A tyrosine near the C terminus of the target, a WYL domain-containing protein from a Pseudomonadota bacterium, marked this site. It lay on a strand beside the N-terminal helix, and a nanobody spanned both.

The target sequence was: MVTGQLLQAIAERRIISFRYGGYTRIGEPHVLGEYRGTVQLLFYQTAGQSASGRLPEWRRFNVDGISALELTDQHFPAGRSSPGSQHSKWDKQYAYVP

The starting nanobody, numbered sequentially along its chain, was: EVQLVESGGGVVQPGGSLRLSCAASGSISSINIMAWYRQAPGKQRELVALINDFDLTNSADSVKGRFTISRVNAKDTVYLQMNSLRPEDTALYYCYMQEIVGGERIEYWGQGTLVTVSS

A model of the two together, with the target as the first chain:
Amino acid sequence: MVTGQLLQAIAERRIISFRYGGYTRIGEPHVLGEYRGTVQLLFYQTAGQSASGRLPEWRRFNVDGISALELTDQHFPAGRSSPGSQHSKWDKQYAYVP
Amino acid sequence: EVQLVESGGGVVQPGGSLRLSCAASGSISSINIMAWYRQAPGKQRELVALINDFDLTNSADSVKGRFTISRVNAKDTVYLQMNSLRPEDTALYYCYMQEIVGGERIEYWGQGTLVTVSS
Repeated sequence: MVTGQLLQAIAERRIISFRYGGYTRIGEPHVLGEYRGTVQLLFYQTAGQSASGRLPEWRRFNVDGISALELTDQHFPAGRSSPGSQHSKWDKQYAYVP
Repeated sequence: EVQLVESGGGVVQPGGSLRLSCAASGSISSINIMAWYRQAPGKQRELVALINDFDLTNSADSVKGRFTISRVNAKDTVYLQMNSLRPEDTALYYCYMQEIVGGERIEYWGQGTLVTVSS
């Protein structure tokens, strides 16, 4: 299940790859949580594509739109600061990187 | 000083069952993740199953439908129920707990309990 794989990726700080919105997204999963009734991933995208083309970039994804999720053997070292309240704006945090 | 103590390992025939238990010897104030990992001879350590404090879980594909991770609320105790055991499940099984305190990740590992599946 995508949610369970995201829990593992966050706990192990694994780089992941997935499809969302017609693009391949590669990067760091930082928070899996619930906000306003939607399960979402806070993600630091470091590679792949996006509509804007901006990389690296913080993005939130609805977990329901994530497909082809793969956990890579690469790891990231620690949490990162994000702009504004991205890390704190959650009703529940199911997992996070400190 | 906190130590994780595993129990329940042993020798079992293929198709058998075992239940692993792991408890902290001290108090861990804010457990985030509890998990079981395993390492077979000549292989890398791999996740078997994990559970968070919302009872959300993940398991390795090789054990899905056969192994169940669980925990008891307000306890520093995690269980792994292993059913339909196969020879490839033979490994040293490690308990793992992760705590987050003051923005720092603190990891605890058990010494391991041996599970041998042989006829």

All structures and binding changes here were computed, and none was measured. Each mutant was compared with the best so far, the working design.

## Position 56

L56I was predicted to be an affinity-neutral change. In CDR2, leucine had rested against target Y94. Isoleucine kept that contact and also reached target T3 and L7, but the extra contacts brought no clear gain, so leucine stayed.

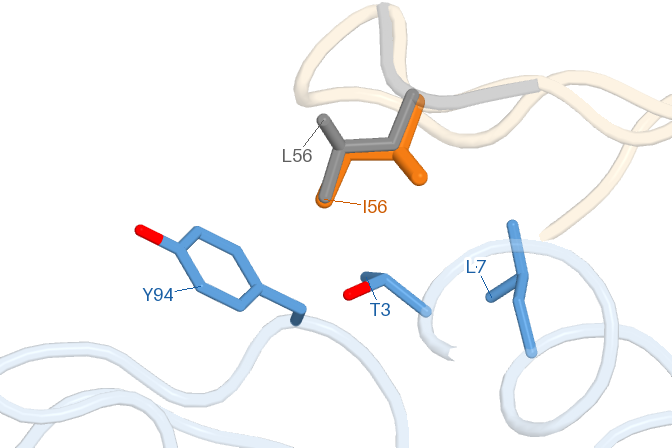
L56I with target T3, L7 and Y94, showing the old side chain in gray, the new in orange and target residues in blue. In every panel, a dashed line is a polar contact in that particular model; the discussion ignores those that don't recur across predictions.

## Position 53

D53N was evaluated for binding, and the computed call was strongly favorable. Neither side chain at this CDR2 position touched the target consistently, so contacts did not explain the gain. Removing a negative charge may have helped indirectly. This mutant became the working design.

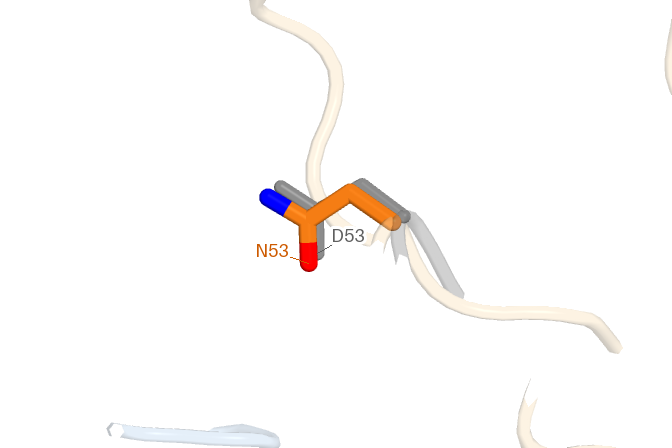
D53N, with no target residue close enough to be drawn.

## Positions 57 and 58

For T57N+N58E, the predicted verdict was strongly unfavorable. In CDR2, N58 had lain against target G4 and hydrogen-bonded to target Q8. Glutamate gave up both for a bond to the backbone of target M1, while position 57 lost its faint touch on the helix. Losing the Q8 bond plausibly hurt, though neither replacement was tested alone.

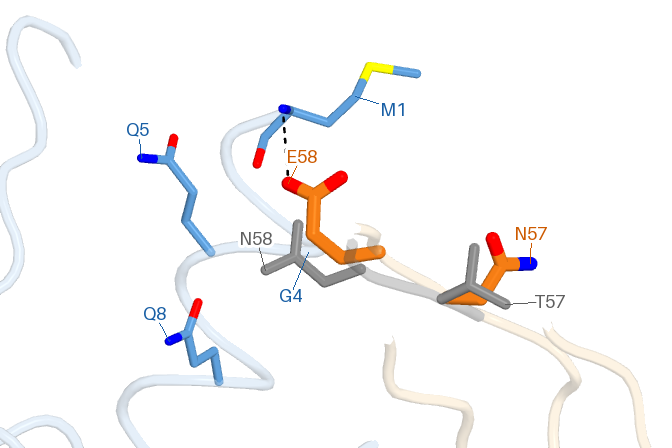
T57N+N58E with target M1, G4, Q5 and Q8.

## Position 54

F54Y yielded a binder predicted to match the working design. Both rings sat against target K92 and Y94, and the added hydroxyl found no new partner. Phenylalanine stayed in CDR2.

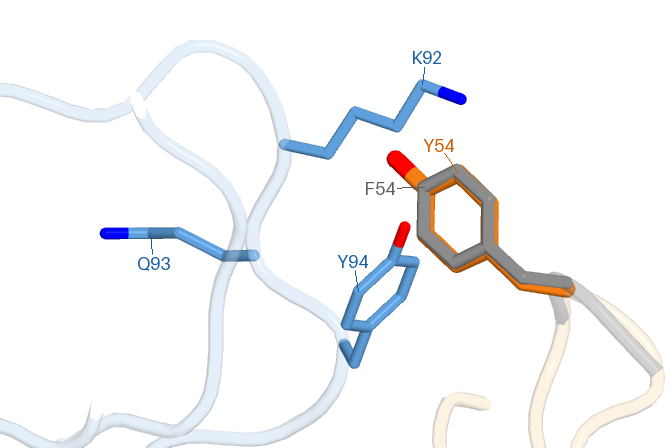
F54Y with target K92, Q93 and Y94.

## Position 52

The N52A mutant's modelled grip was looser than before. This CDR2 asparagine had hydrogen-bonded to the backbone of target Y94, whereas alanine could only lean on target L7. Binder N58 also lost its bond to target Q8. New CDR1 contacts with target A95 and Y96 apparently did not compensate.

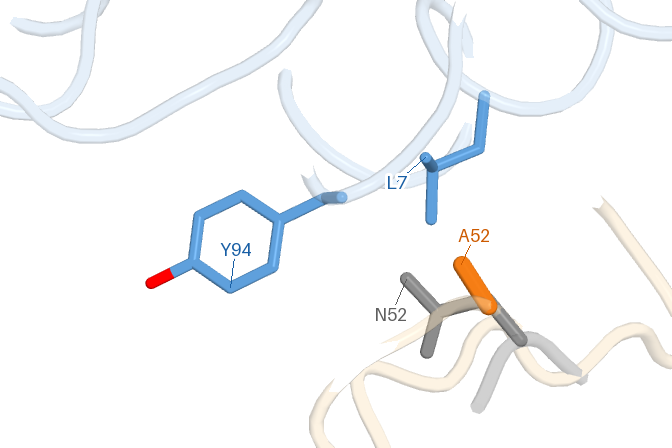
N52A with target L7 and Y94.

## Positions 50 and 57

L50M+T57N was computed to be affinity-neutral. Methionine kept the CDR2 leucine's contacts with target L7 and Q8 and added A11, while binder L56 traded target Y94 for T3. Position 57 still only grazed the helix. The pair was not kept, but its tolerance of T57N pointed to N58E as the likelier cause of the earlier loss.

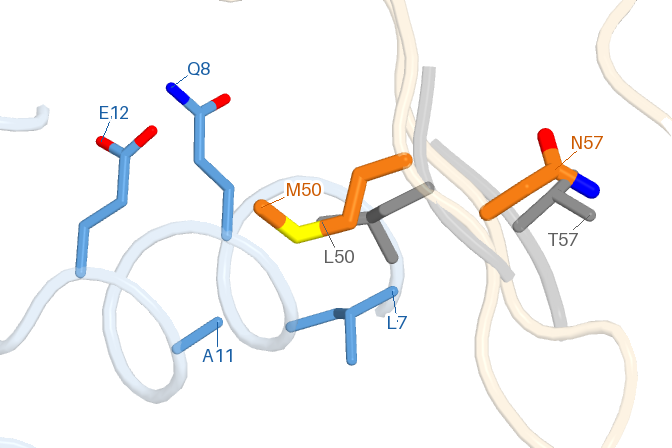
L50M+T57N with target L7, Q8, A11 and E12.

## Position 52 again

N52I was evaluated next, and the predicted call was strongly unfavorable. No reliable pose emerged. Like alanine, isoleucine could not offer a side-chain hydrogen bond to the backbone of target Y94, and its branched bulk may have added crowding.

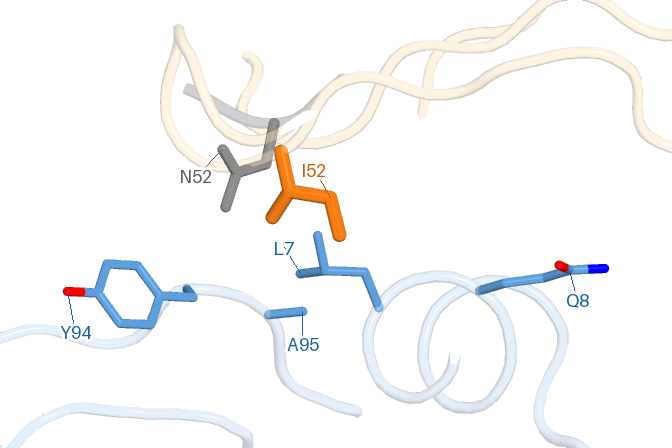
N52I laid onto the earlier design's pose, with target L7, Q8, Y94 and A95.

## Positions 33 and 100

For I33V+I100L, the computed verdict was unfavorable. In CDR1, the shorter valine scarcely reached target A11, where isoleucine had packed. In CDR3, leucine still met target Y96 and P98, and elsewhere binder F54 moved from target K92 to Q93. Either replacement could have contributed.

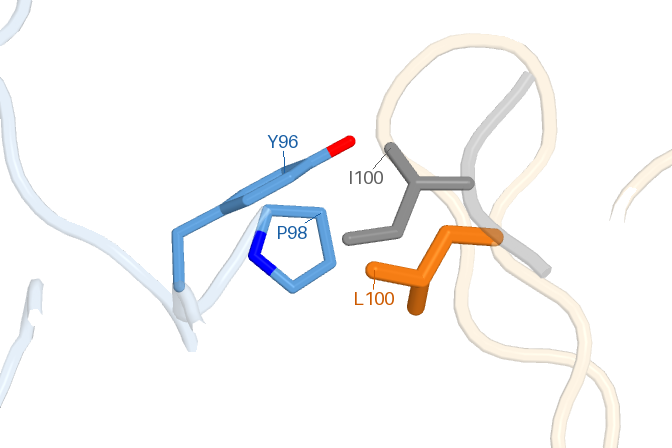
I100L with target Y96 and P98.

## Position 104

E104V yielded a tighter predicted binder. Both side chains at this CDR3 position only brushed target P98, but neighboring binder R105 gained a hydrogen bond to the backbone of target Y96 and stopped packing against target R13. The benefit may therefore have come from a resettled loop. The replacement joined the working design.

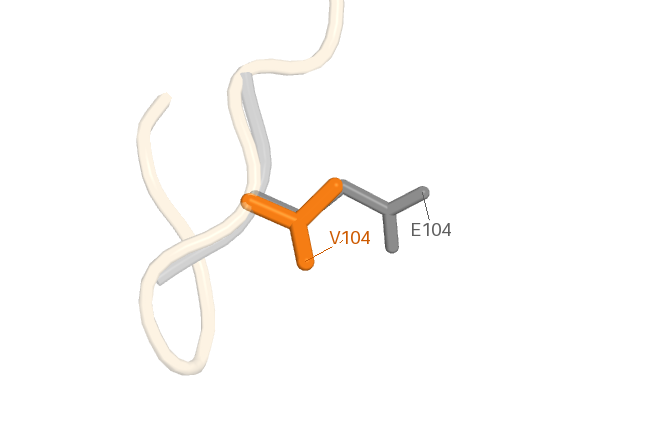
E104V, with no target residue near enough to be drawn.

## Positions 32 and 105

The N32L+R105L mutant's predicted grip was tighter than before. In CDR1, leucine packed on target Y96, which asparagine had only skimmed. In CDR3, arginine had bonded to the backbone of target I10, A11 and Y96, but held its positive charge near target R13. Leucine gave up those bonds and nestled against R13 and P98, and binder E107 formed a salt bridge with R13.

Better nonpolar packing and relief of repulsion could both have helped. The two replacements were carried forward together.

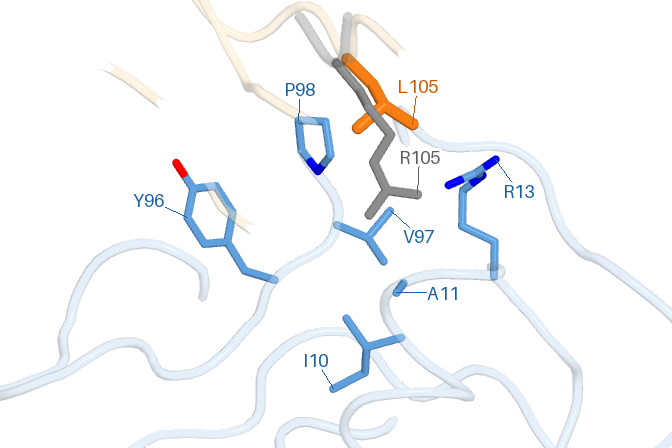
R105L with target I10, A11, R13, Y96, V97 and P98.

## Position 32

L32E was predicted to be a strongly affinity-reducing change. The leucine's contact with target Y96 vanished, glutamate found no lasting partner, and the pose shifted. A carboxylate, costly to strip of water, probably suited this aromatic surface poorly.

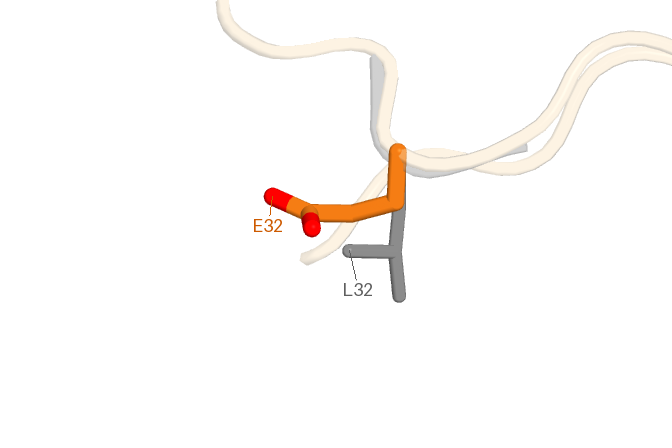
L32E with the old binder laid onto the new pose and no target residue close enough to be drawn.

## Position 103

G103P was evaluated, and the computed call was neutral. Glycine and proline alike made only glancing contact with target P98. CDR3 seemed to tolerate the stiffer residue without benefiting, and glycine stayed.

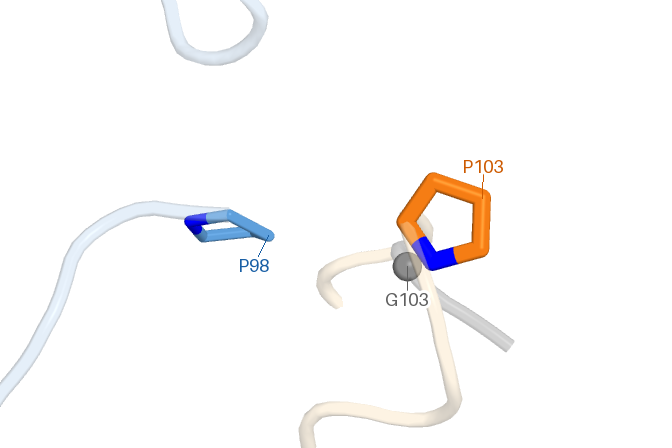
G103P with target P98.

## Position 54 again

For F54Y in the updated working design, the predicted verdict was again neutral. Either ring met target K92 and Y94, suggesting that the hydroxyl added little. It was not kept.

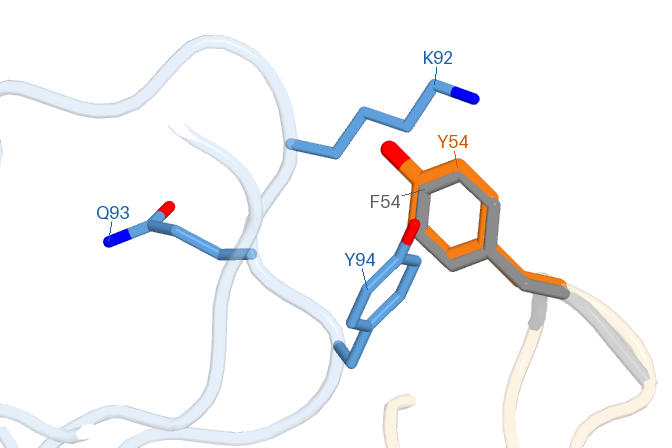
F54Y with target K92, Q93 and Y94.

## Positions 50 and 98

L50F+Q98W yielded a far looser predicted binder, with no dependable pose. Binder L50 had fitted against target L7 and Q8, and Q98 in CDR3 had hydrogen-bonded to the backbone of target A11. Two larger aromatic side chains may have crowded the helix, though their effects could not be separated.

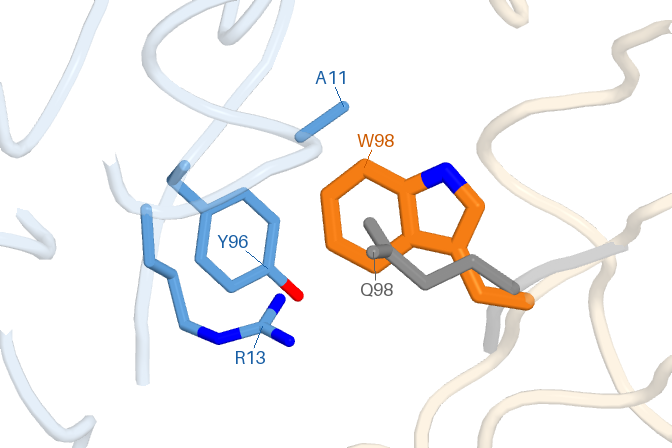
Q98W laid onto the earlier design's pose, with target A11, R13 and Y96.

## Positions 32 and 107

The L32N+E107D mutant's modelled grip was looser than before. Asparagine only skimmed target Y94, A95 and Y96, where leucine had packed on Y96. Aspartate, one carbon shorter than the CDR3 glutamate, lost the salt bridge to target R13. Either loss, or both, could have been responsible.

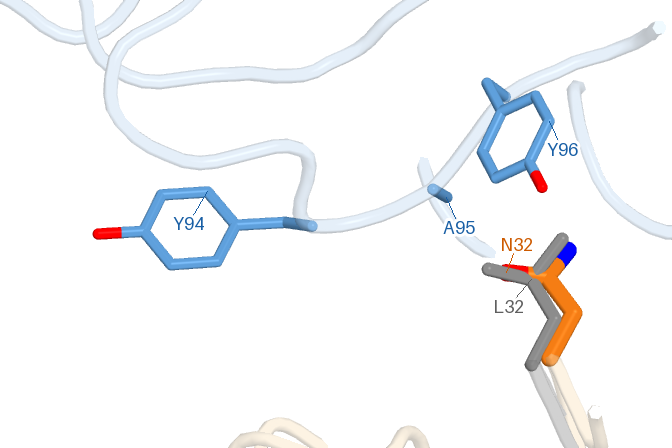
L32N with target Y94, A95 and Y96.

## Position 100

I100L was predicted to be an affinity-reducing change. Leucine kept target Y96 but lost P98, and binder L105 came away from target R13. Isoleucine's branching appeared to fit better, so this replacement may also have contributed to the loss with I33V+I100L.

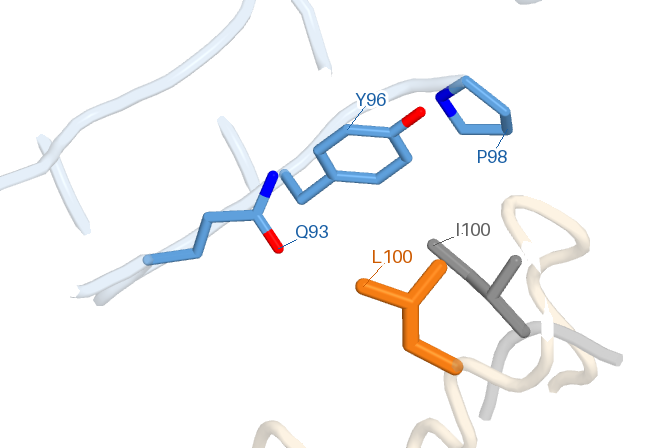
I100L with target Q93, Y96 and P98.

## The design and its target

The best design carried N32L+D53N+E104V+R105L. It was predicted to bind far better than the start, with a confidently modelled interface.

Its sequence was: EVQLVESGGGVVQPGGSLRLSCAASGSISSILIMAWYRQAPGKQRELVALINNFDLTNSADSVKGRFTISRVNAKDTVYLQMNSLRPEDTALYYCYMQEIVGGVLIEYWGQGTLVTVSS

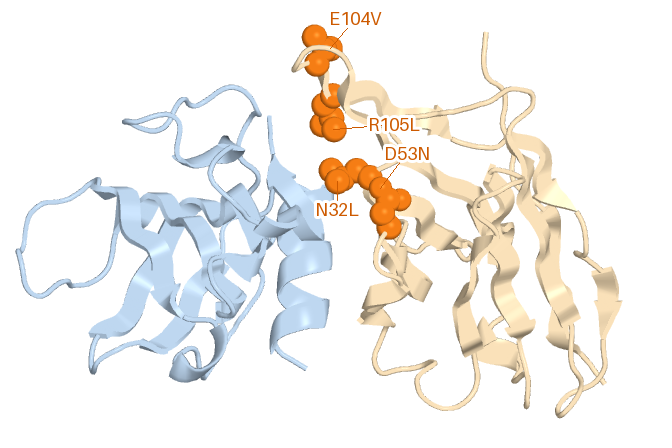
The whole final complex, with the target pale blue, the binder pale orange and side chains that differ from the start as orange spheres.

Around target Y96, P98 and R13, the predictions favored nonpolar binder side chains, L32, I100 and L105, with E107 long enough to reach the arginine. Along the target strand, they favored N52 for its backbone hydrogen bond, either aromatic ring tried at binder position 54, and leucine or isoleucine at 56.

Against the target helix, the favored design kept I33 and L50 for packing and N58 and Q98 for hydrogen bonds. Its framework residues Y37 and L47 met target E12 and Q8 but were never varied. Away from firm contact, uncharged N53 and V104 were preferred to the original acids.

The predictions argued against glutamate at binder position 32, alanine or isoleucine at 52, and leucine at 100. Less certainly, because the replacements came in pairs, they disfavored glutamate at 58, shorter side chains at 33 and 107, bulky aromatics at 50 and 98, and a positive charge beside target R13.